# An antibody Fv against a DUF4364 domain-containing protein

The target was a DUF4364 domain-containing protein from Bacillota: MEQNQLTLYKLMILYLIGKVDFPLSNSQVSEFIIEKGYTNYFNVQRAFHELEEEEMLRIKTIRNMSHYSLTEEGKEAIDMFEYQIPNSIKEDIDQFLDEKEYELRKETDLEADFFPAKRDEYTVHLSIKEKDSLLLELNLNVVSREQAVHICDHWNQMHSEIYSTLIQKLLFDDPQS

The starting Fv, numbered sequentially along each chain, was: VH: EVQLVESGGGLIQPGGSLRLSCAASGFTIRRSWMSWVRQAPGKGLEWVSVIHAGDFYSYADSVKGRFTISRDNSKNTLYLQMSSLRAEDTAVYYCARIGRTPKGYWGQGTMVTVSS VL: DIQMTQSPFTLSASVGDRVTITCRASQSISKYLNWYQQKPGKAPKLLIYAATSLQSGVPSRFSGSESGTDFTLTISSLQPEDFATYYCQQVGNLPWTFGQGTKVEIK

Predicted starting complex, target first:
Amino acid sequence: MEQNQLTLYKLMILYLIGKVDFPLSNSQVSEFIIEKGYTNYFNVQRAFHELEEEEMLRIKTIRNMSHYSLTEEGKEAIDMFEYQIPNSIKEDIDQFLDEKEYELRKETDLEADFFPAKRDEYTVHLSIKEKDSLLLELNLNVVSREQAVHICDHWNQMHSEIYSTLIQKLLFDDPQS
Amino acid sequence: EVQLVESGGGLIQPGGSLRLSCAASGFTIRRSWMSWVRQAPGKGLEWVSVIHAGDFYSYADSVKGRFTISRDNSKNTLYLQMSSLRAEDTAVYYCARIGRTPKGYWGQGTMVTVSS
Amino acid sequence: DIQMTQSPFTLSASVGDRVTITCRASQSISKYLNWYQQKPGKAPKLLIYAATSLQSGVPSRFSGSESGTDFTLTISSLQPEDFATYYCQQVGNLPWTFGQGTKVEIK
Repeated sequence: MEQNQLTLYKLMILYLIGKVDFPLSNSQVSEFIIEKGYTNYFNVQRAFHELEEEEMLRIKTIRNMSHYSLTEEGKEAIDMFEYQIPNSIKEDIDQFLDEKEYELRKETDLEADFFPAKRDEYTVHLSIKEKDSLLLELNLNVVSREQAVHICDHWNQMHSEIYSTLIQKLLFDDPQS
Repeated sequence: EVQLVESGGGLIQPGGSLRLSCAASGFTIRRSWMSWVRQAPGKGLEWVSVIHAGDFYSYADSVKGRFTISRDNSKNTLYLQMSSLRAEDTAVYYCARIGRTPKGYWGQGTMVTVSS
Repeated sequence: DIQMTQSPFTLSASVGDRVTITCRASQSISKYLNWYQQKPGKAPKLLIYAATSLQSGVPSRFSGSESGTDFTLTISSLQPEDFATYYCQQVGNLPWTFGQGTKVEIK
């Protein structure tokens, strides 16, 4: 039945997203489901849309890409209805995550993007997450696109040192007391 | 004030069909765990079905394939479509908000009698 | 399916007695066990949820406890209004299931 199929795709999305402790993009989830041949792009997007409308997914848009985690409602739904997912499908999802979780996490743990602000100004947005905790979020104003691109390009290399420096300065900068 | 009001019960012959309604007020059923629970005369409580947000639903084995739970969010109303009714379906049918974090909302029940 | 074995089926007691009703789950249900009270001709009333949490408006003489898959409802000092039938319900896994009920009668 068509409704039962859509419900299954929604459960698969909730299960996959709920198995990791970091947000997943639409493309990360959709590409898996389509590559395994369970359904097509249209049906996956319809399932995502309905889960969003029911507030089962928390949505964050980064660099024009939607990223998803479960709301408390979504967590309760998948915990209760997981048994309706065929075991073969759960095994496919579990194997996918066993093989790809590190690569998927790298794509989402560090964020660097920029967007126009005022005339000839750009806001650079940088963040570091560790598991489900936001460790650092910065917004920097720069005066050229080239500066914004440069900062974003260096973020992957420099984020750990920057975070460590900020913590050292702010937590231990003045040893009085 | 929260209210759940069931309607649509009655006397029906075996093999017949009946649709129960549960009008909810004081809360929105859209995001609620809504169930049907029945009680045959002189017997215990039996959970029948649940529906939740995202149209996730489940049925007791005794009614699978014969009963359909649904809701109309615009009317804030829960439904139970019953078909292929049997004598053992004779019961008071309650609409309830129950689950892991229950609110304890129950309707007054509506009686369904399946008899020749 | 998770079976809930409730005991006793019938209990005779006097006002002031300590009453204990037990339910055993056939599998782990975590803390997801509710207790209800039902009087004749009425809908059930929620007493305890999450095994031990007292519902708002329920007298403190009612309490719940758990140990593994064993769950207990206790009425510390039975009152005249407590003569009723009591049900446990597991809500850990679908299908949700009730115990068979315990009728508490006047001795």

All structures and binding effects described here came from computation, not measurement.

## CDR-H2 and CDR-H1

The first candidate carried VH Phe56→Ser. The phenylalanine lay among target Thr7, Lys10, Leu11, Leu14, Met56, Ala77 and Phe81. With this substitution, the Fv was predicted to bind far worse than the starting design, which remained the incumbent. No reliable bound arrangement emerged, but a small polar residue would presumably leave this largely hydrophobic pocket unfilled.

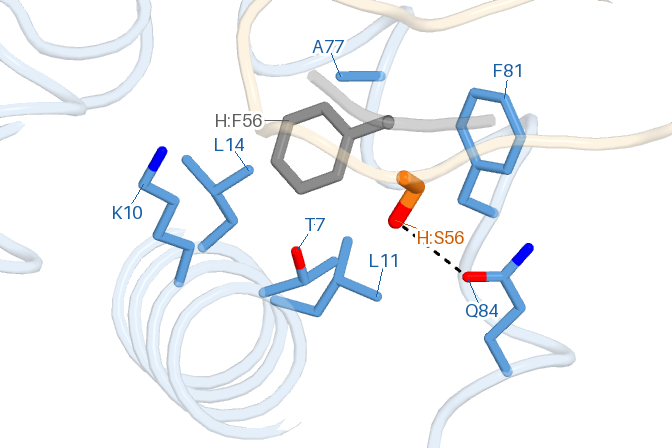
VH Phe56→Ser, with the old side chain gray, the new one orange, and target residues including Leu11, Leu14 and Phe81 blue. Each close-up shows one of several predicted models, with close polar atoms joined by dashes; the text counts only contacts that most of the models share.

The binder was next changed by VH Arg31→Lys, where arginine rested against target Glu55 and formed a salt bridge with it. Predicted binding improved, and this candidate became the incumbent. Lysine kept the salt bridge without the packing. Its compact charged group may have suited the site better, although the contacts alone did not explain the gain.

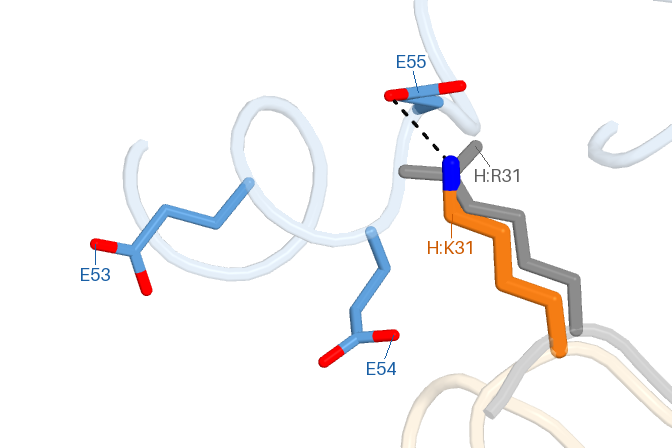
VH Arg31→Lys beside target Glu53, Glu54 and Glu55.

The VH Ser58→Val substitution replaced a serine hydrogen-bonded to target Tyr83. It sharply reduced predicted affinity. Valine met target Phe81 instead, and VL Leu94 lost its contact with target Tyr83. The new nonpolar contact apparently could not repay these losses.

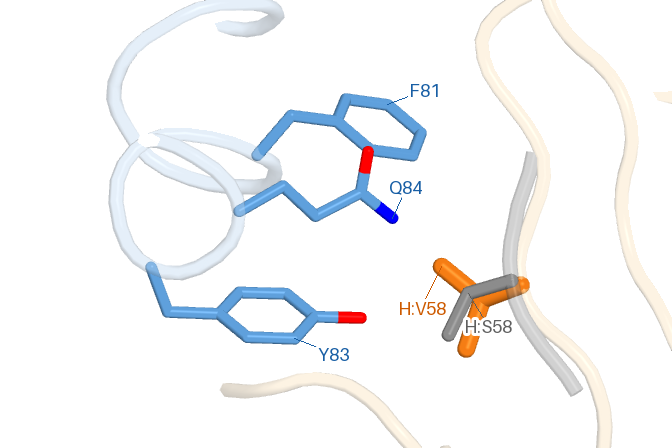
VH Ser58→Val with target Phe81, Tyr83 and Gln84.

VH Phe56→Asn put an amide in place of the ring lodged among target Leu11, Leu14, Phe81 and their neighbors. The computed change in binding was a large decrease. Asparagine retained only the Phe81 contact, and was probably too short and polar for the pocket.

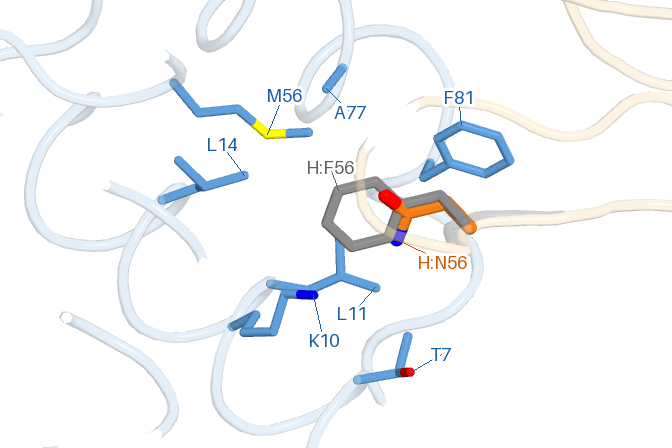
VH Phe56→Asn with target residues including Leu11, Leu14, Met56 and Phe81.

## CDR-L3 near target Met80

In the VL Asn93→Asp variant, the residue replaced had only grazed target Met80. Predicted affinity fell relative to the incumbent. Aspartate made the same glancing contact, while VH His52 gained packing against target Glu73. These contacts offered no clear cause, though added negative charge may have been unwelcome near an acidic target surface.

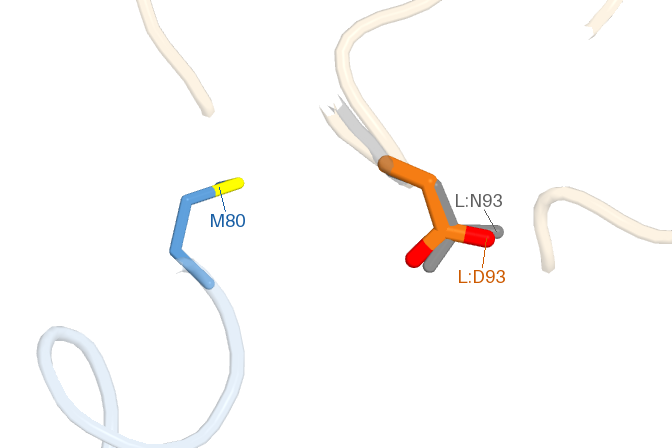
VL Asn93→Asp near target Met80.

VL Trp96→Glu replaced an indole that lay against target Met80. With this change, the Fv was expected to bind worse. Glutamate scarcely reached the methionine, although VH His52 gained contact with target Met56. A carboxylate was probably a poor replacement for the broad aromatic face that suits methionine.

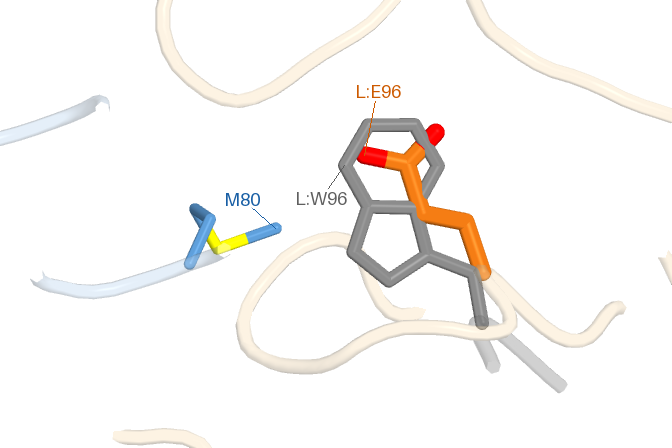
VL Trp96→Glu near target Met80.

## CDR-H2 against the target helices

The incumbent was then changed by VH Ser58→Leu, at the serine hydrogen-bonded to target Tyr83. A large impairment of modelled binding followed. Leucine leaned on Tyr83 without the hydrogen bond, and VL Leu94 again lost contact with that tyrosine. Together with valine, this suggested a need for a small polar side chain.

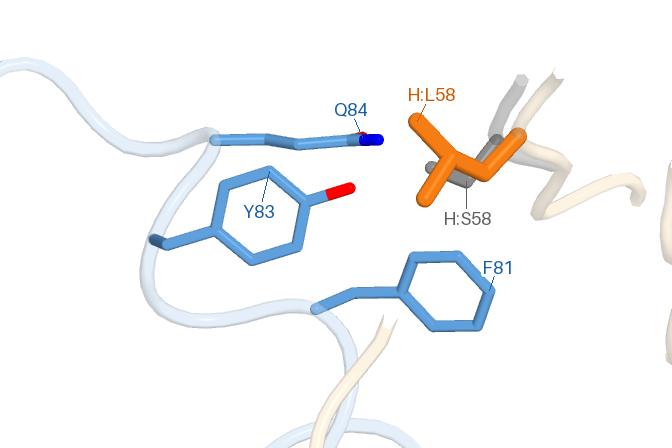
VH Ser58→Leu with target Phe81, Tyr83 and Gln84.

The VH Ala53→Met substitution lengthened a residue that had only brushed target Glu54 and Met56. It was roughly neutral for predicted affinity and was not kept. Methionine reached target Glu73, VH Trp33 gained a hydrogen bond to that glutamate, and VH His52 settled against target Met56 and Phe81. The cost of ordering a flexible side chain may have offset these additions.

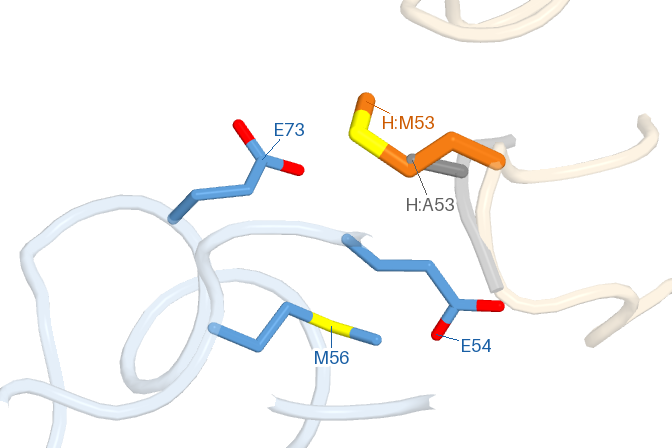
VH Ala53→Met with target Glu54, Met56 and Glu73.

VH Phe56→Ile exchanged the aromatic occupant of the pocket around target Leu11 and Phe81 for a branched aliphatic one. The predicted effect on binding was a steep decrease. Isoleucine touched target Thr7, Leu11 and Phe81 but lost Lys10, Leu14, Met56 and Ala77. New VH His52 contacts with target Met56, Glu73 and Phe81 did not compensate. Hydrophobicity seemed insufficient without the ring's reach and shape.

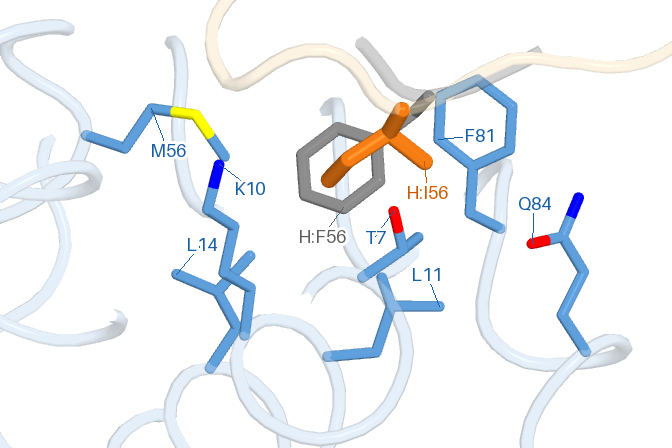
VH Phe56→Ile with target residues including Thr7, Leu11, Leu14 and Phe81.

## CDR-L3 against target Met80, Phe81 and Tyr83

The VL Leu94→Tyr variant altered a leucine nestled against target Met80, Phe81 and Tyr83. Its computed affinity fell far below the incumbent's. Tyrosine kept the same partners, and VH His52 gained packing with target Met56, Glu73 and Phe81. The contacts did not account for the loss, but the larger ring or its hydroxyl may have fitted poorly.

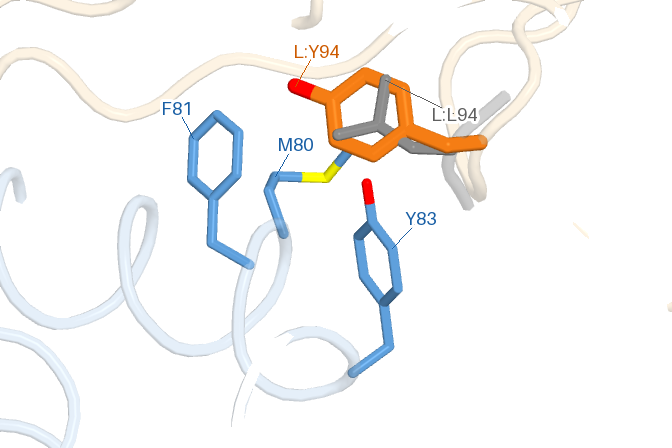
VL Leu94→Tyr with target Met80, Phe81 and Tyr83.

VL Leu94→Phe replaced the same leucine beside target Met80, Phe81 and Tyr83. So altered, the Fv was predicted to bind worse. All these contacts again persisted. Both aromatic results suggested that leucine's shape fitted better, with tyrosine's hydroxyl perhaps adding a further penalty.

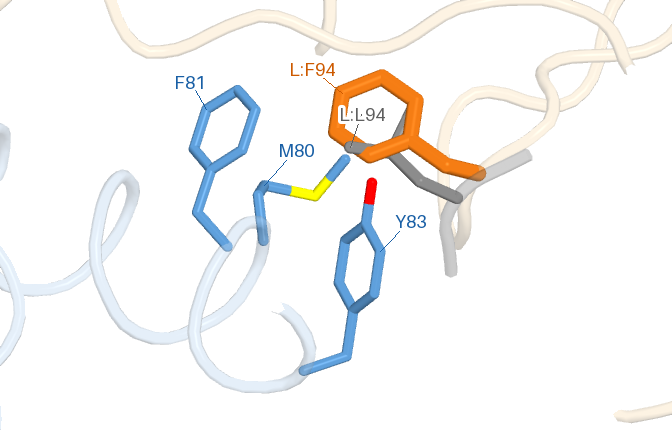
VL Leu94→Phe with target Met80, Phe81 and Tyr83.

Another candidate was changed by VL Trp96→Val, at the indole adjoining target Met80. The result was weaker predicted binding. Valine made no consistent contact with the target. Since charged and nonpolar replacements had both fallen short, tryptophan's size and aromatic surface probably mattered.

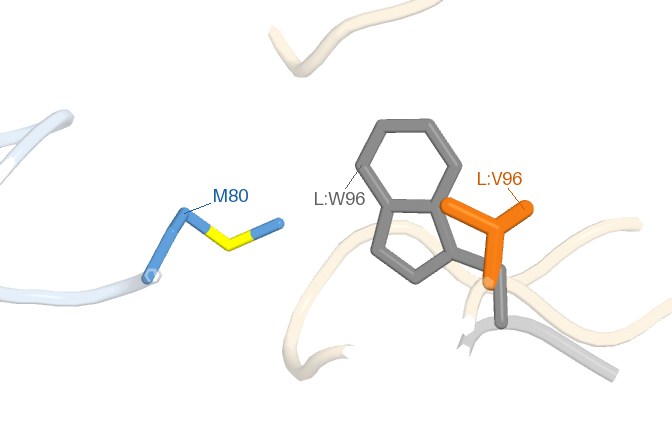
VL Trp96→Val near target Met80.

## CDR-H2 beside target Met56

The VH Ala53→Pro substitution replaced the alanine that lightly touched target Glu54 and Met56. It enhanced predicted affinity and joined VH Lys31 in a new incumbent. Proline itself only skimmed Glu54, but neighboring VH His52 now lay against target Met56, Ala77 and Phe81. Proline may have stiffened the loop in a favorable shape. Extra histidine contacts were unlikely to be the whole explanation, since similar ones had appeared without benefit.

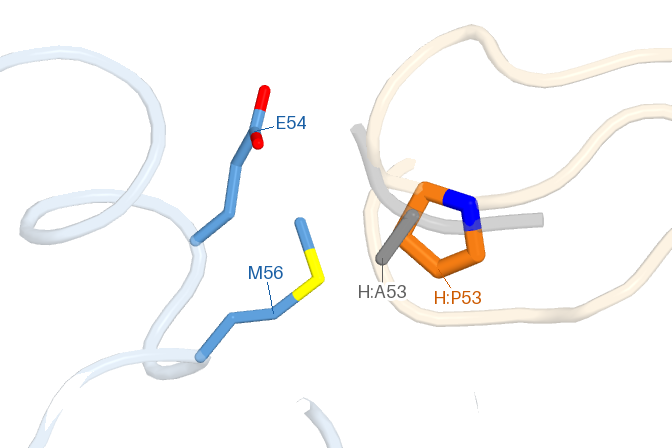
VH Ala53→Pro with target Glu54 and Met56.

VH His52→Ala then shortened that histidine, which touched target Met56, Ala77 and Phe81. The computed change in binding was negligible, and the incumbent stood. Alanine retained only Phe81, while VH Trp33 gained target Ala77 and VH Phe56 lost target Met56. The imidazole appeared dispensable, perhaps because the tryptophan partly filled in.

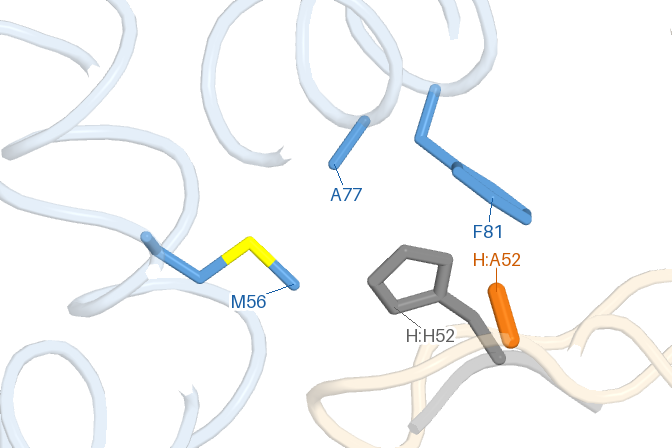
VH His52→Ala with target Met56, Ala77 and Phe81.

## CDR-H3 at target Asp79

The VH Arg100→Val variant replaced an arginine that formed a salt bridge with target Asp79 and lay along Met80. Predicted affinity fell relative to the incumbent. Valine made only marginal contact with target Glu76 and Met80, and VH Trp33 lost its packing against Glu76. Both the charge and the length of arginine had probably contributed.

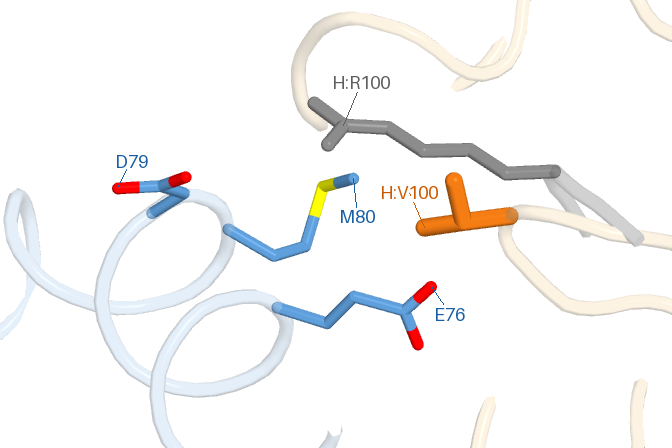
VH Arg100→Val with target Glu76, Asp79 and Met80.

## The whole interface

The best design carried VH Arg31→Lys + VH Ala53→Pro and was predicted to bind far better than the starting Fv, through a confidently modelled interface. Its sequence was: VH: EVQLVESGGGLIQPGGSLRLSCAASGFTIRKSWMSWVRQAPGKGLEWVSVIHPGDFYSYADSVKGRFTISRDNSKNTLYLQMSSLRAEDTAVYYCARIGRTPKGYWGQGTMVTVSS VL: DIQMTQSPFTLSASVGDRVTITCRASQSISKYLNWYQQKPGKAPKLLIYAATSLQSGVPSRFSGSESGTDFTLTISSLQPEDFATYYCQQVGNLPWTFGQGTKVEIK

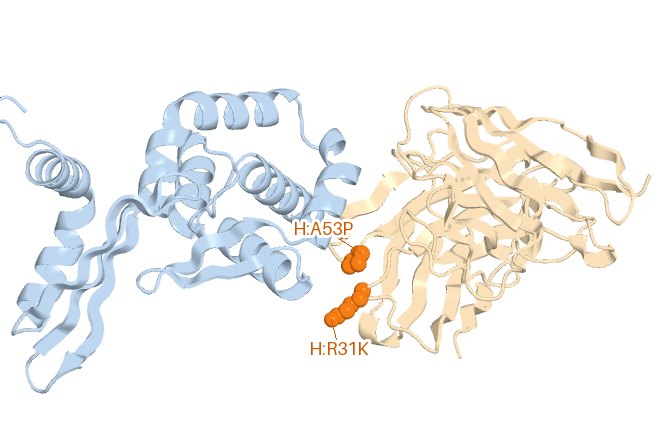
The final complex, with the target pale blue, the binder pale orange, and the substituted side chains VH Lys31 and VH Pro53 as orange spheres.

The predictions favored a closely fitted hydrophobic core. It comprised phenylalanine at VH 56 in the pocket around target Leu11, Leu14 and Phe81, leucine at VL 94, and tryptophan at VL 96 against target Met80. VH Trp33 also covered target Met80 and Phe81, while VH Gly54 and Tyr57 supplied hydrogen bonds, although none of these was varied.

Around that core, the predictions preferred a small hydrogen-bonding residue at VH 58, proline at VH 53, and positive side chains facing the target's acids: lysine at VH 31 for Glu55 and arginine at VH 100 for Asp79. VH 52 tolerated shortening. They disfavored smaller nonaromatic residues at VH 56 or VL 96, aromatic rings at VL 94, branched hydrophobic residues at VH 58, negative charge at VL 93, and loss of the long basic side chain at VH 100.